The binder covers a stretch near the C-terminus of its target, where two helical segments and the loop between them present hydrophobic side chains among acidic and polar ones. The target is a ribbon-helix-helix CopG domain-containing protein from Euryarchaeota, and the binder is an 88-residue minibinder that meets it with its first two helices.

Target sequence: MRHRIHANYIGDQMKAETITARVPEDLLREIEEIGEVEEIDRTEVVKRLLSSAAKHWKVERALQLLRDGKVTLRRAARIAEVTYVEMLDLSSQMDIAIKMEPEDVIKDLEG

Starting binder: SAEAAMILRWLSGIKLIYKYFAKQKSTSFVDIIAPVLEALYERVEDPSNKADVQKILNIINDPKITDPFAKWAKLEKLIDKLMAKLRQ

The predicted pose of the binder on its target:
Amino acid sequence: MRHRIHANYIGDQMKAETITARVPEDLLREIEEIGEVEEIDRTEVVKRLLSSAAKHWKVERALQLLRDGKVTLRRAARIAEVTYVEMLDLSSQMDIAIKMEPEDVIKDLEG
Amino acid sequence: SAEAAMILRWLSGIKLIYKYFAKQKSTSFVDIIAPVLEALYERVEDPSNKADVQKILNIINDPKITDPFAKWAKLEKLIDKLMAKLRQ
């Protein structure tokens, strides 16, 4: 089940696994504070934070690979899971010099 | 319409390309944007939209405008006008 989203029922194709980690008491307090403010349970806070952190990591990795000249802007966009135009904007914000070719731009604007 | 959406997407991308190069005080945006505008022109079918894109192309290809940033200042006005028209 792809398409990105869903849907949690007996027929739901999404797989879930449990992970376990010991956390420092201070981090646990922060997790509980977030849950209280957002009115969500501890498990949901953890899922939201992990998802956000994973997304951030993909963007930072893509930016680092771009800065090192190891990937094209198009490939960086795929790693970060953003559009070509979004990746260009991010690169500009981070003062990353990239080599841009019109053919790559045309291809990405076509979709 | 699908064509309006395409033109809006391409012109938005073109503006971001300019922004990227302008931040670095680089004039290389002309070498990227000109071929992209040519490709957009080829893909536009509605005569009114095609005429509007042609006006933009005429500016970027005008040899009498030698300063690339002056060239963009003229282009941007036409780009913004076309985008506003298509959003209606």

Every structure and outcome here comes from computation, with no affinity measured. Each variant is built on, and compared with, the best design so far, called the parent. Substitutions are always in the binder, and every residue mentioned with a number of 83 or above belongs to the target.

## Variant 1

Would Gly13Ala/Tyr20Ile/Arg43Lys be expected to bind less well than the starting design?

Result: No, it is predicted to bind better. On helix 1, the added methyl of Ala13 rests against target Leu109, which glycine only grazed. Ile20 gives up tyrosine's hydrogen bonds to the target loop backbone and fits against Ser91, Ser92 and Ile98. On helix 2, Lys43 keeps the salt bridge to Glu110 and adds packing. Closer fit may explain the gain, and all three substitutions carry forward.

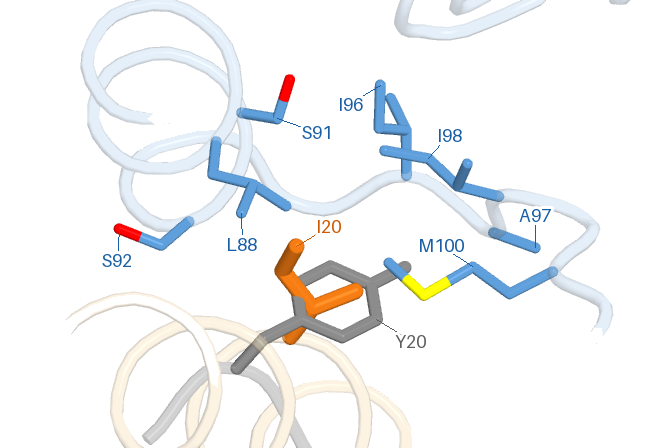
Tyr20Ile near target Ser91, Ser92 and Ile98, with the old side chain gray, the new one orange and target residues blue. In every panel, a dashed line is a polar contact in that particular model; the text counts only contacts that most of the models share.

## Variant 2

True or false: Leu16Arg/Gln24Phe/Val36Leu weakens predicted binding.

Result: True, and greatly. In the parent, Leu16 lies against target Leu88 and Asp89, Gln24 hydrogen-bonds to the Ile96 backbone, and Val36 meets Val105. The variant cannot be placed reliably, so added charge, added bulk and a missing hydrogen bond are only possible causes.

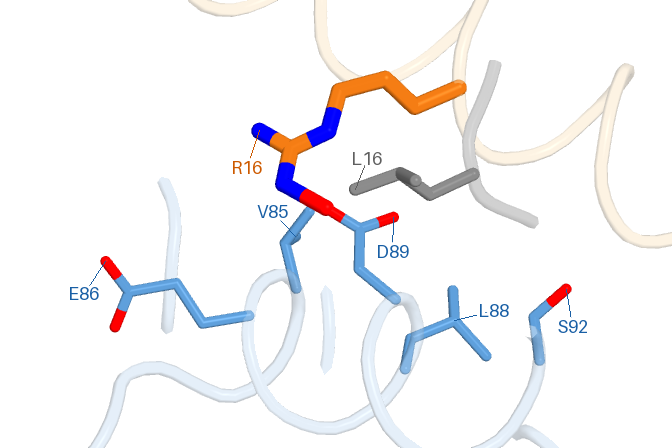
Leu16Arg beside target Val85, Leu88 and Asp89.

## Variant 3

Is Pro35Tyr predicted to bind more strongly?

Result: No, it appears to bind far more weakly. The parent's Pro35, on helix 2, sits against target Pro102. No dependable complex emerges with tyrosine, perhaps because its large ring does not fit where the two prolines met.

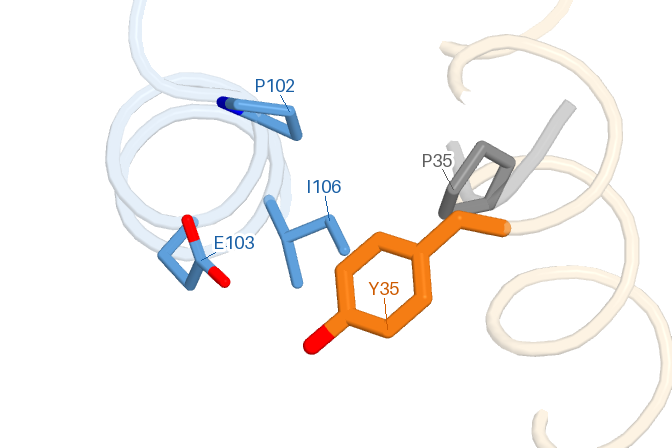
Pro35Tyr with target Pro102, Glu103 and Ile106.

## Variant 4

Is predicted binding lower or higher after Arg9Tyr/Trp10Asn/Gln24Asn?

Result: Lower. Tyr9 touches target Val85 and Leu109 but lacks arginine's hydrogen bond to the Leu109 backbone. Asn10 hardly reaches Leu109, where tryptophan covered both it and Glu110, and Asn24 loses glutamine's hold on Ile96 and Ala97. Both asparagines may be too short for their sites.

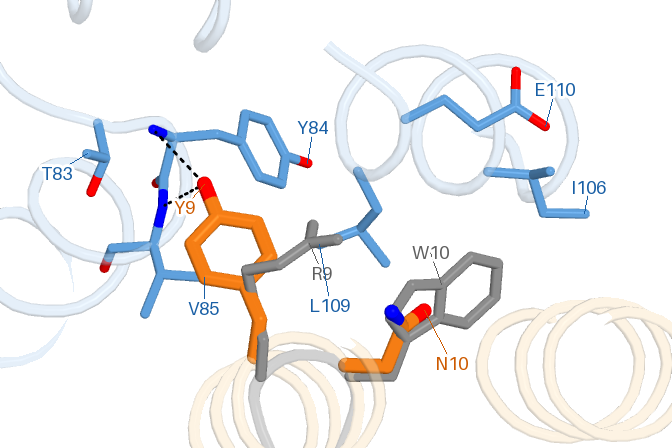
Arg9Tyr and Trp10Asn near target Val85, Leu109 and Glu110.

## Variant 5

Can you tell how modelled binding shifts, if at all, with Ile20Leu/Phe21Trp/Ala39Met?

Result: It shifts sharply downward. Leu20 retains target Ile98 but loses Ser91 and Ser92, suggesting that side-chain branching matters here. Trp21 and Met39 reach only their predecessors' partners, Met100 and Ile106, so their extra bulk brings no new ones.

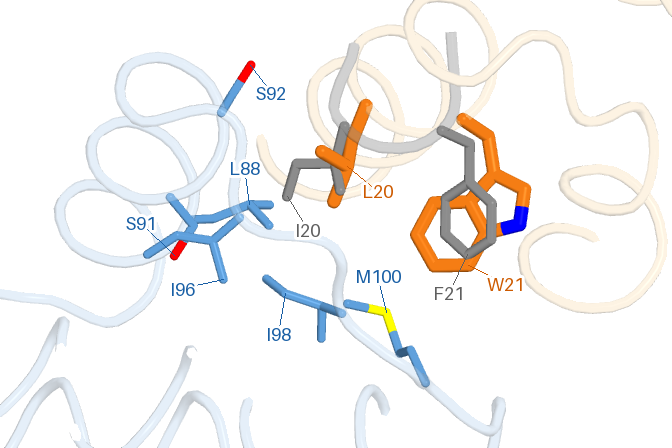
Ile20Leu and Phe21Trp among target Ser91, Ser92, Ile98 and Met100.

## Variant 6

Would Asp31Pro be expected to bind less well than the parent?

Result: Yes, the prediction is less favorable. Either residue only brushes target Pro102, so direct contacts do not explain it. Elsewhere, binder Leu16 loses Leu88, Ile20 trades Ser91 for Leu88, and Lys23 loses its hydrogen bond to the Gln93 backbone. Proline may alter how the binder sits.

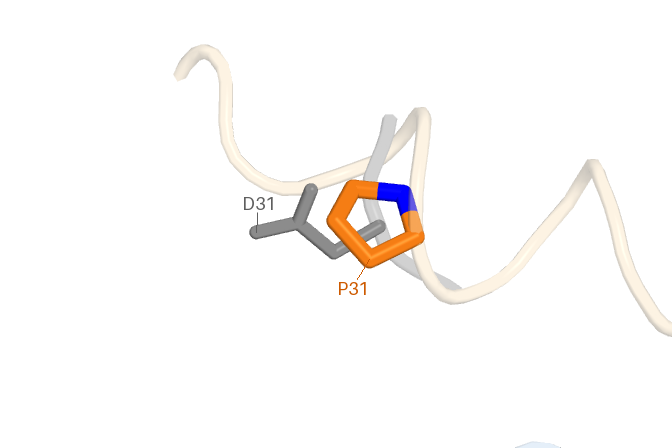
Asp31Pro, with no target residue near enough to be drawn.

## Variant 7

True or false: Ala39Pro makes a weaker predicted binder.

Result: True, it is computed to be weaker. Pro39 touches target Ile106, just as alanine does. Proline cannot donate a helical backbone hydrogen bond, however, so the cost plausibly comes from distorting helix 2.

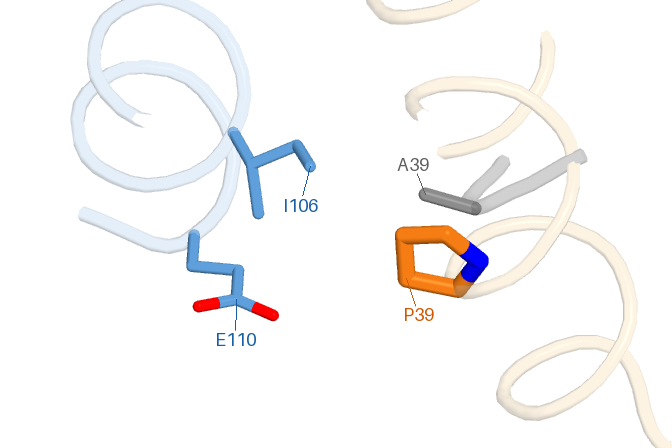
Ala39Pro beside target Ile106 and Glu110.

## Variant 8

Is Ala13Tyr/Leu16Met predicted to bind more strongly?

Result: No, it appears weaker. Tyr13 keeps target Leu109, adds Val85 and Val105, and hydrogen-bonds to Asp108. Met16, meanwhile, leaves Leu88 and Asp89 for Val85. A large side chain can collect contacts while disturbing its neighbors' fit, which may be happening here.

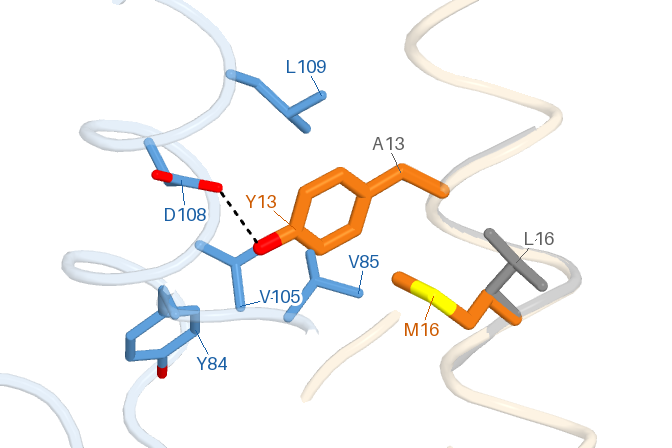
Ala13Tyr and Leu16Met near target Val85, Val105, Asp108 and Leu109, with the old binder laid onto the new pose.

## Variant 9

Is computed binding lower or higher after Ala13Leu/Ala39Leu?

Result: Much lower. Leu13 extends beyond target Leu109 to Val85 and Val105, while Leu39 stays on Ile106. Binder Ile20 loses Ser91, and Lys23 its hydrogen bond to Gln93. The alanines may allow a close approach that leucines obstruct, though the two sites are not tested separately.

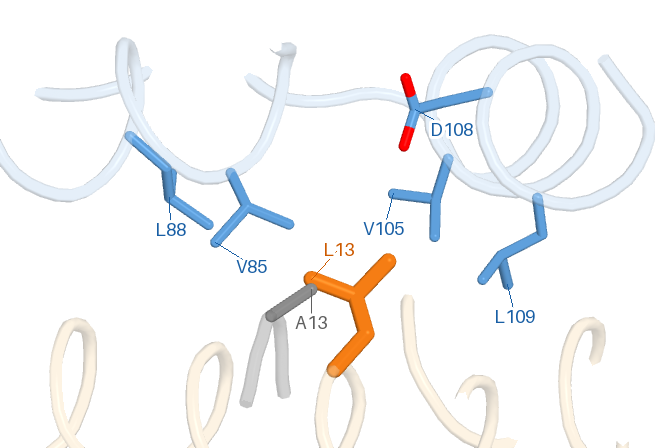
Ala13Leu among target Val85, Val105 and Leu109.

## Variant 10

Which way, if any, does predicted binding shift with Trp10Tyr/Leu16Lys?

Result: Steeply downward. The parent's Trp10 covers target Leu109 and Glu110, and its Leu16 meets Leu88 and Asp89, but the variant's placement is too uncertain to compare. Both variants with a positive residue at 16 fare badly despite nearby Asp89, although each carries other substitutions.

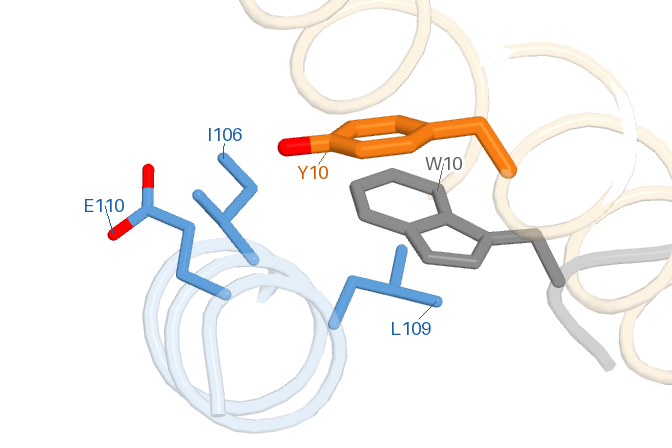
Trp10Tyr with target Ile106, Leu109 and Glu110.

## Variant 11

Would Arg9Lys/Phe21Trp/Ile32Val be expected to bind less well than the parent?

Result: Yes, it is predicted to bind less well. Lys9 preserves the hydrogen bond to the target Leu109 backbone. Trp21, though, has no stable contact where phenylalanine met Met100, and the shorter Val32 keeps Met100 but loses Glu101 and Pro102. Thinner coverage of this region is a plausible cause.

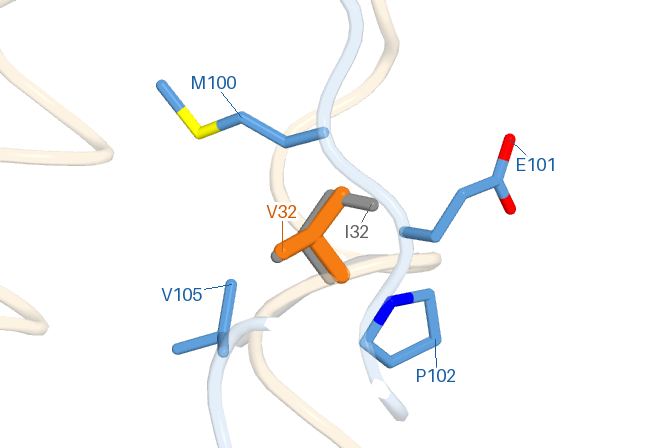
Ile32Val beside target Met100, Glu101 and Pro102.

## Variant 12

True or false: Phe21Val/Lys43Glu weakens modelled binding.

Result: True. Val21 scarcely reaches target Met100, on which phenylalanine rested. Glu43 replaces the salt bridge to target Glu110 with two neighboring negative charges. Lost packing and repulsion could both contribute.

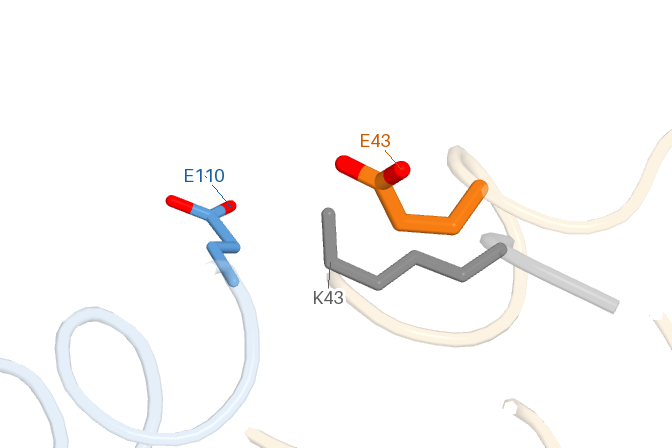
Lys43Glu next to target Glu110.

## Variant 13

Is Arg9Gln predicted to bind more strongly?

Result: Yes, it appears stronger, and it becomes the parent. Arginine touched target Val85 and hydrogen-bonded to the Leu109 backbone, whereas glutamine only skims both, so its own contacts do not explain the gain. Neighboring binder Trp10 now reaches Ile106, perhaps because this end of helix 1 settles differently.

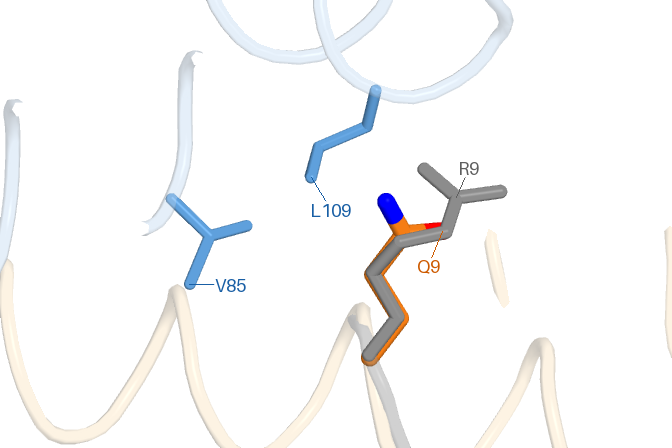
Arg9Gln with target Val85 and Leu109.

## Variant 14

Is predicted binding lower or higher after Ile20Tyr/Ser48Thr?

Result: Far lower. Tyr20 regains its hydrogen bonds to the target backbone at Ile96 and Ile98 but loses Ser91, while binder Leu16 loses Leu88 and Gln24 its packing against Ile96. Position 48, on helix 3, makes no lasting contact either way. Together with variant 1, this suggests that isoleucine's fit outweighs tyrosine's hydrogen bonds, although neither variant isolates the swap.

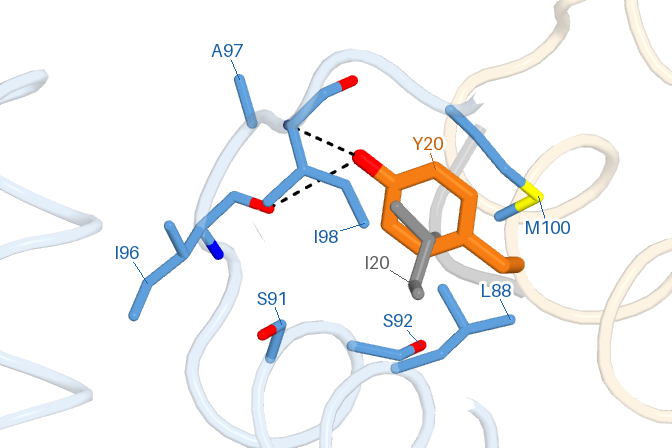
Ile20Tyr among target Ser91, Ser92, Ile96 and Ile98.

## Variant 15

Can you tell how computed binding shifts, if at all, with Lys23Ala/Ile32Lys/Pro35Glu?

Result: It shifts far downward. Ala23 loses lysine's contacts with target Ser92 and Gln93. Lys32 and Glu35 still touch Pro102, and Lys32 also Met100, but both put charge on a nonpolar patch, which probably suits it poorly. Binder Val36 also slips from Val105 to Pro102.

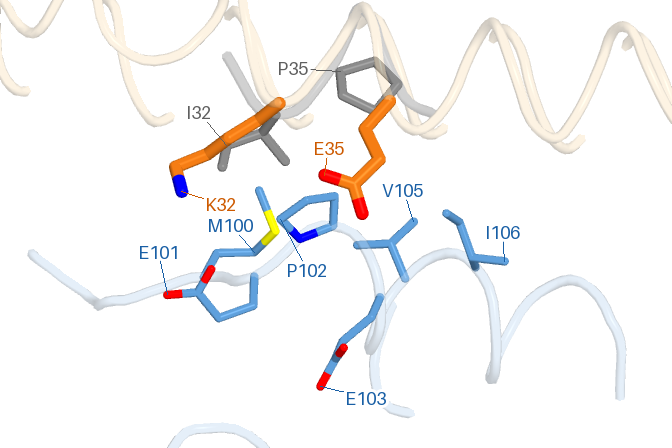
Ile32Lys and Pro35Glu near target Met100, Glu101 and Pro102.

## Variant 16

Would Leu16Met/Ile20Leu/Phe21His be expected to bind less well than the parent?

Result: Yes, its predicted binding is much weaker. Met16 keeps target Leu88 and Asp89, Leu20 again loses Ser91, and His21 offers Met100 a more polar ring than phenylalanine did. Most partners remain, so shape and polarity may matter more than simply touching them.

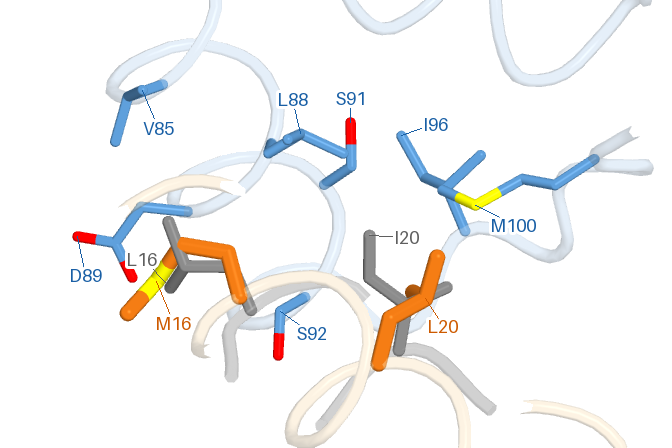
Ile20Leu and Leu16Met with target Leu88, Asp89, Ser91 and Ser92.

## Variant 17

True or false: Ala5Glu/Leu16Ala makes a weaker predicted binder.

Result: False, it is predicted to be stronger, and both substitutions carry forward. Ala16 keeps target Leu88 and releases Asp89. Binder Lys19 gains Ser92, Ile20 gains Met100 and Lys23 gains Met94, although Trp10 loses Ile106. Less bulk at 16 may let helix 1 lie closer to the target loop. Position 5 has no persistent contact before or after, but an indirect contribution remains possible.

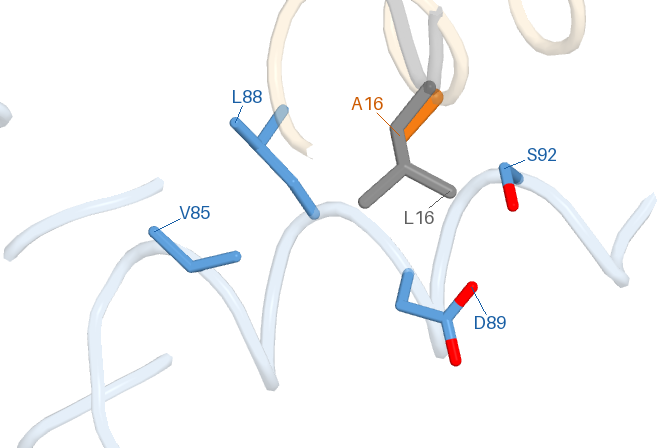
Leu16Ala beside target Leu88, Asp89 and Ser92.

## Variant 18

Is Lys19Leu/Lys43Arg predicted to bind more strongly?

Result: No, it appears comparable, and the parent stays. Leu19 meets target Ser92 as lysine did, and Arg43 preserves the salt bridge to Glu110 without lysine's packing. Each replacement seems to do much the same job as its predecessor.

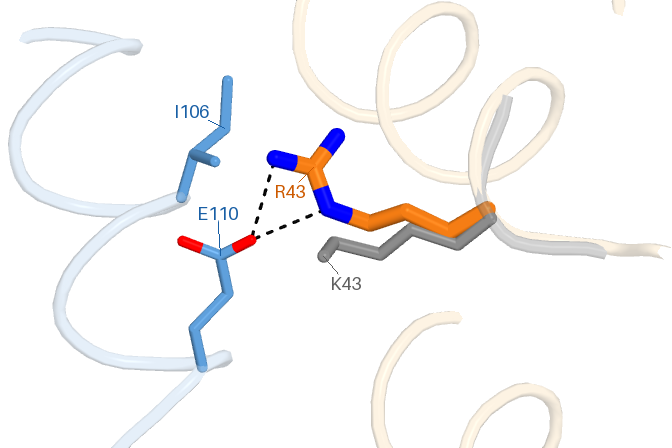
Lys43Arg with target Ile106 and Glu110.

## What the target wants

The best design is variant 17, predicted to bind far better than the start. In all, it carries Ala5Glu/Arg9Gln/Gly13Ala/Leu16Ala/Tyr20Ile/Arg43Lys.

Final binder: SAEAEMILQWLSAIKAIYKIFAKQKSTSFVDIIAPVLEALYEKVEDPSNKADVQKILNIINDPKITDPFAKWAKLEKLIDKLMAKLRQ

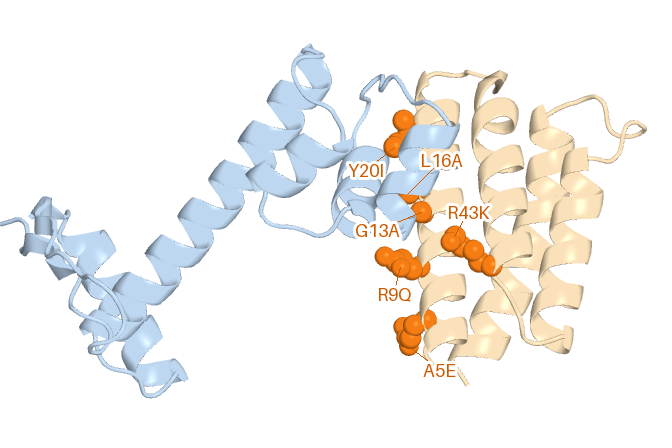
The final complex, with the target pale blue, the binder pale orange and side chains that differ from the start as orange spheres.

On binder helix 1, the predictions favor alanines at 13 and 16 against target Leu109 and Leu88, flanked by larger hydrophobic residues: Trp10 over Leu109 and Glu110, Ile20 against Ser91, Ser92, Ile98 and Met100, and Ile17 and Phe21 on Met100. Glutamine is preferred to arginine at 9, and the long polar side chains of Lys23 and Gln24 reach the target from Gln93 to Ala97.

On helix 2, they favor a compact nonpolar face of Ile32, Pro35, Val36 and Ala39 along target Met100, Pro102, Val105 and Ile106, ending in lysine or arginine at 43 to pair with Glu110.

The clearest things to avoid are tyrosine at 35 and proline at 31 or 39, each tested alone. With less certainty, because the substitutions come in groups, the predictions also disfavor bulk at 13 or 39, positive charge at 16, leucine or tyrosine at 20, charge at 32 and 35, glutamate at 43, and replacing Trp10, Phe21 or Gln24. Overall, they appear to reward close, well-shaped packing above extra bulk or extra hydrogen bonds.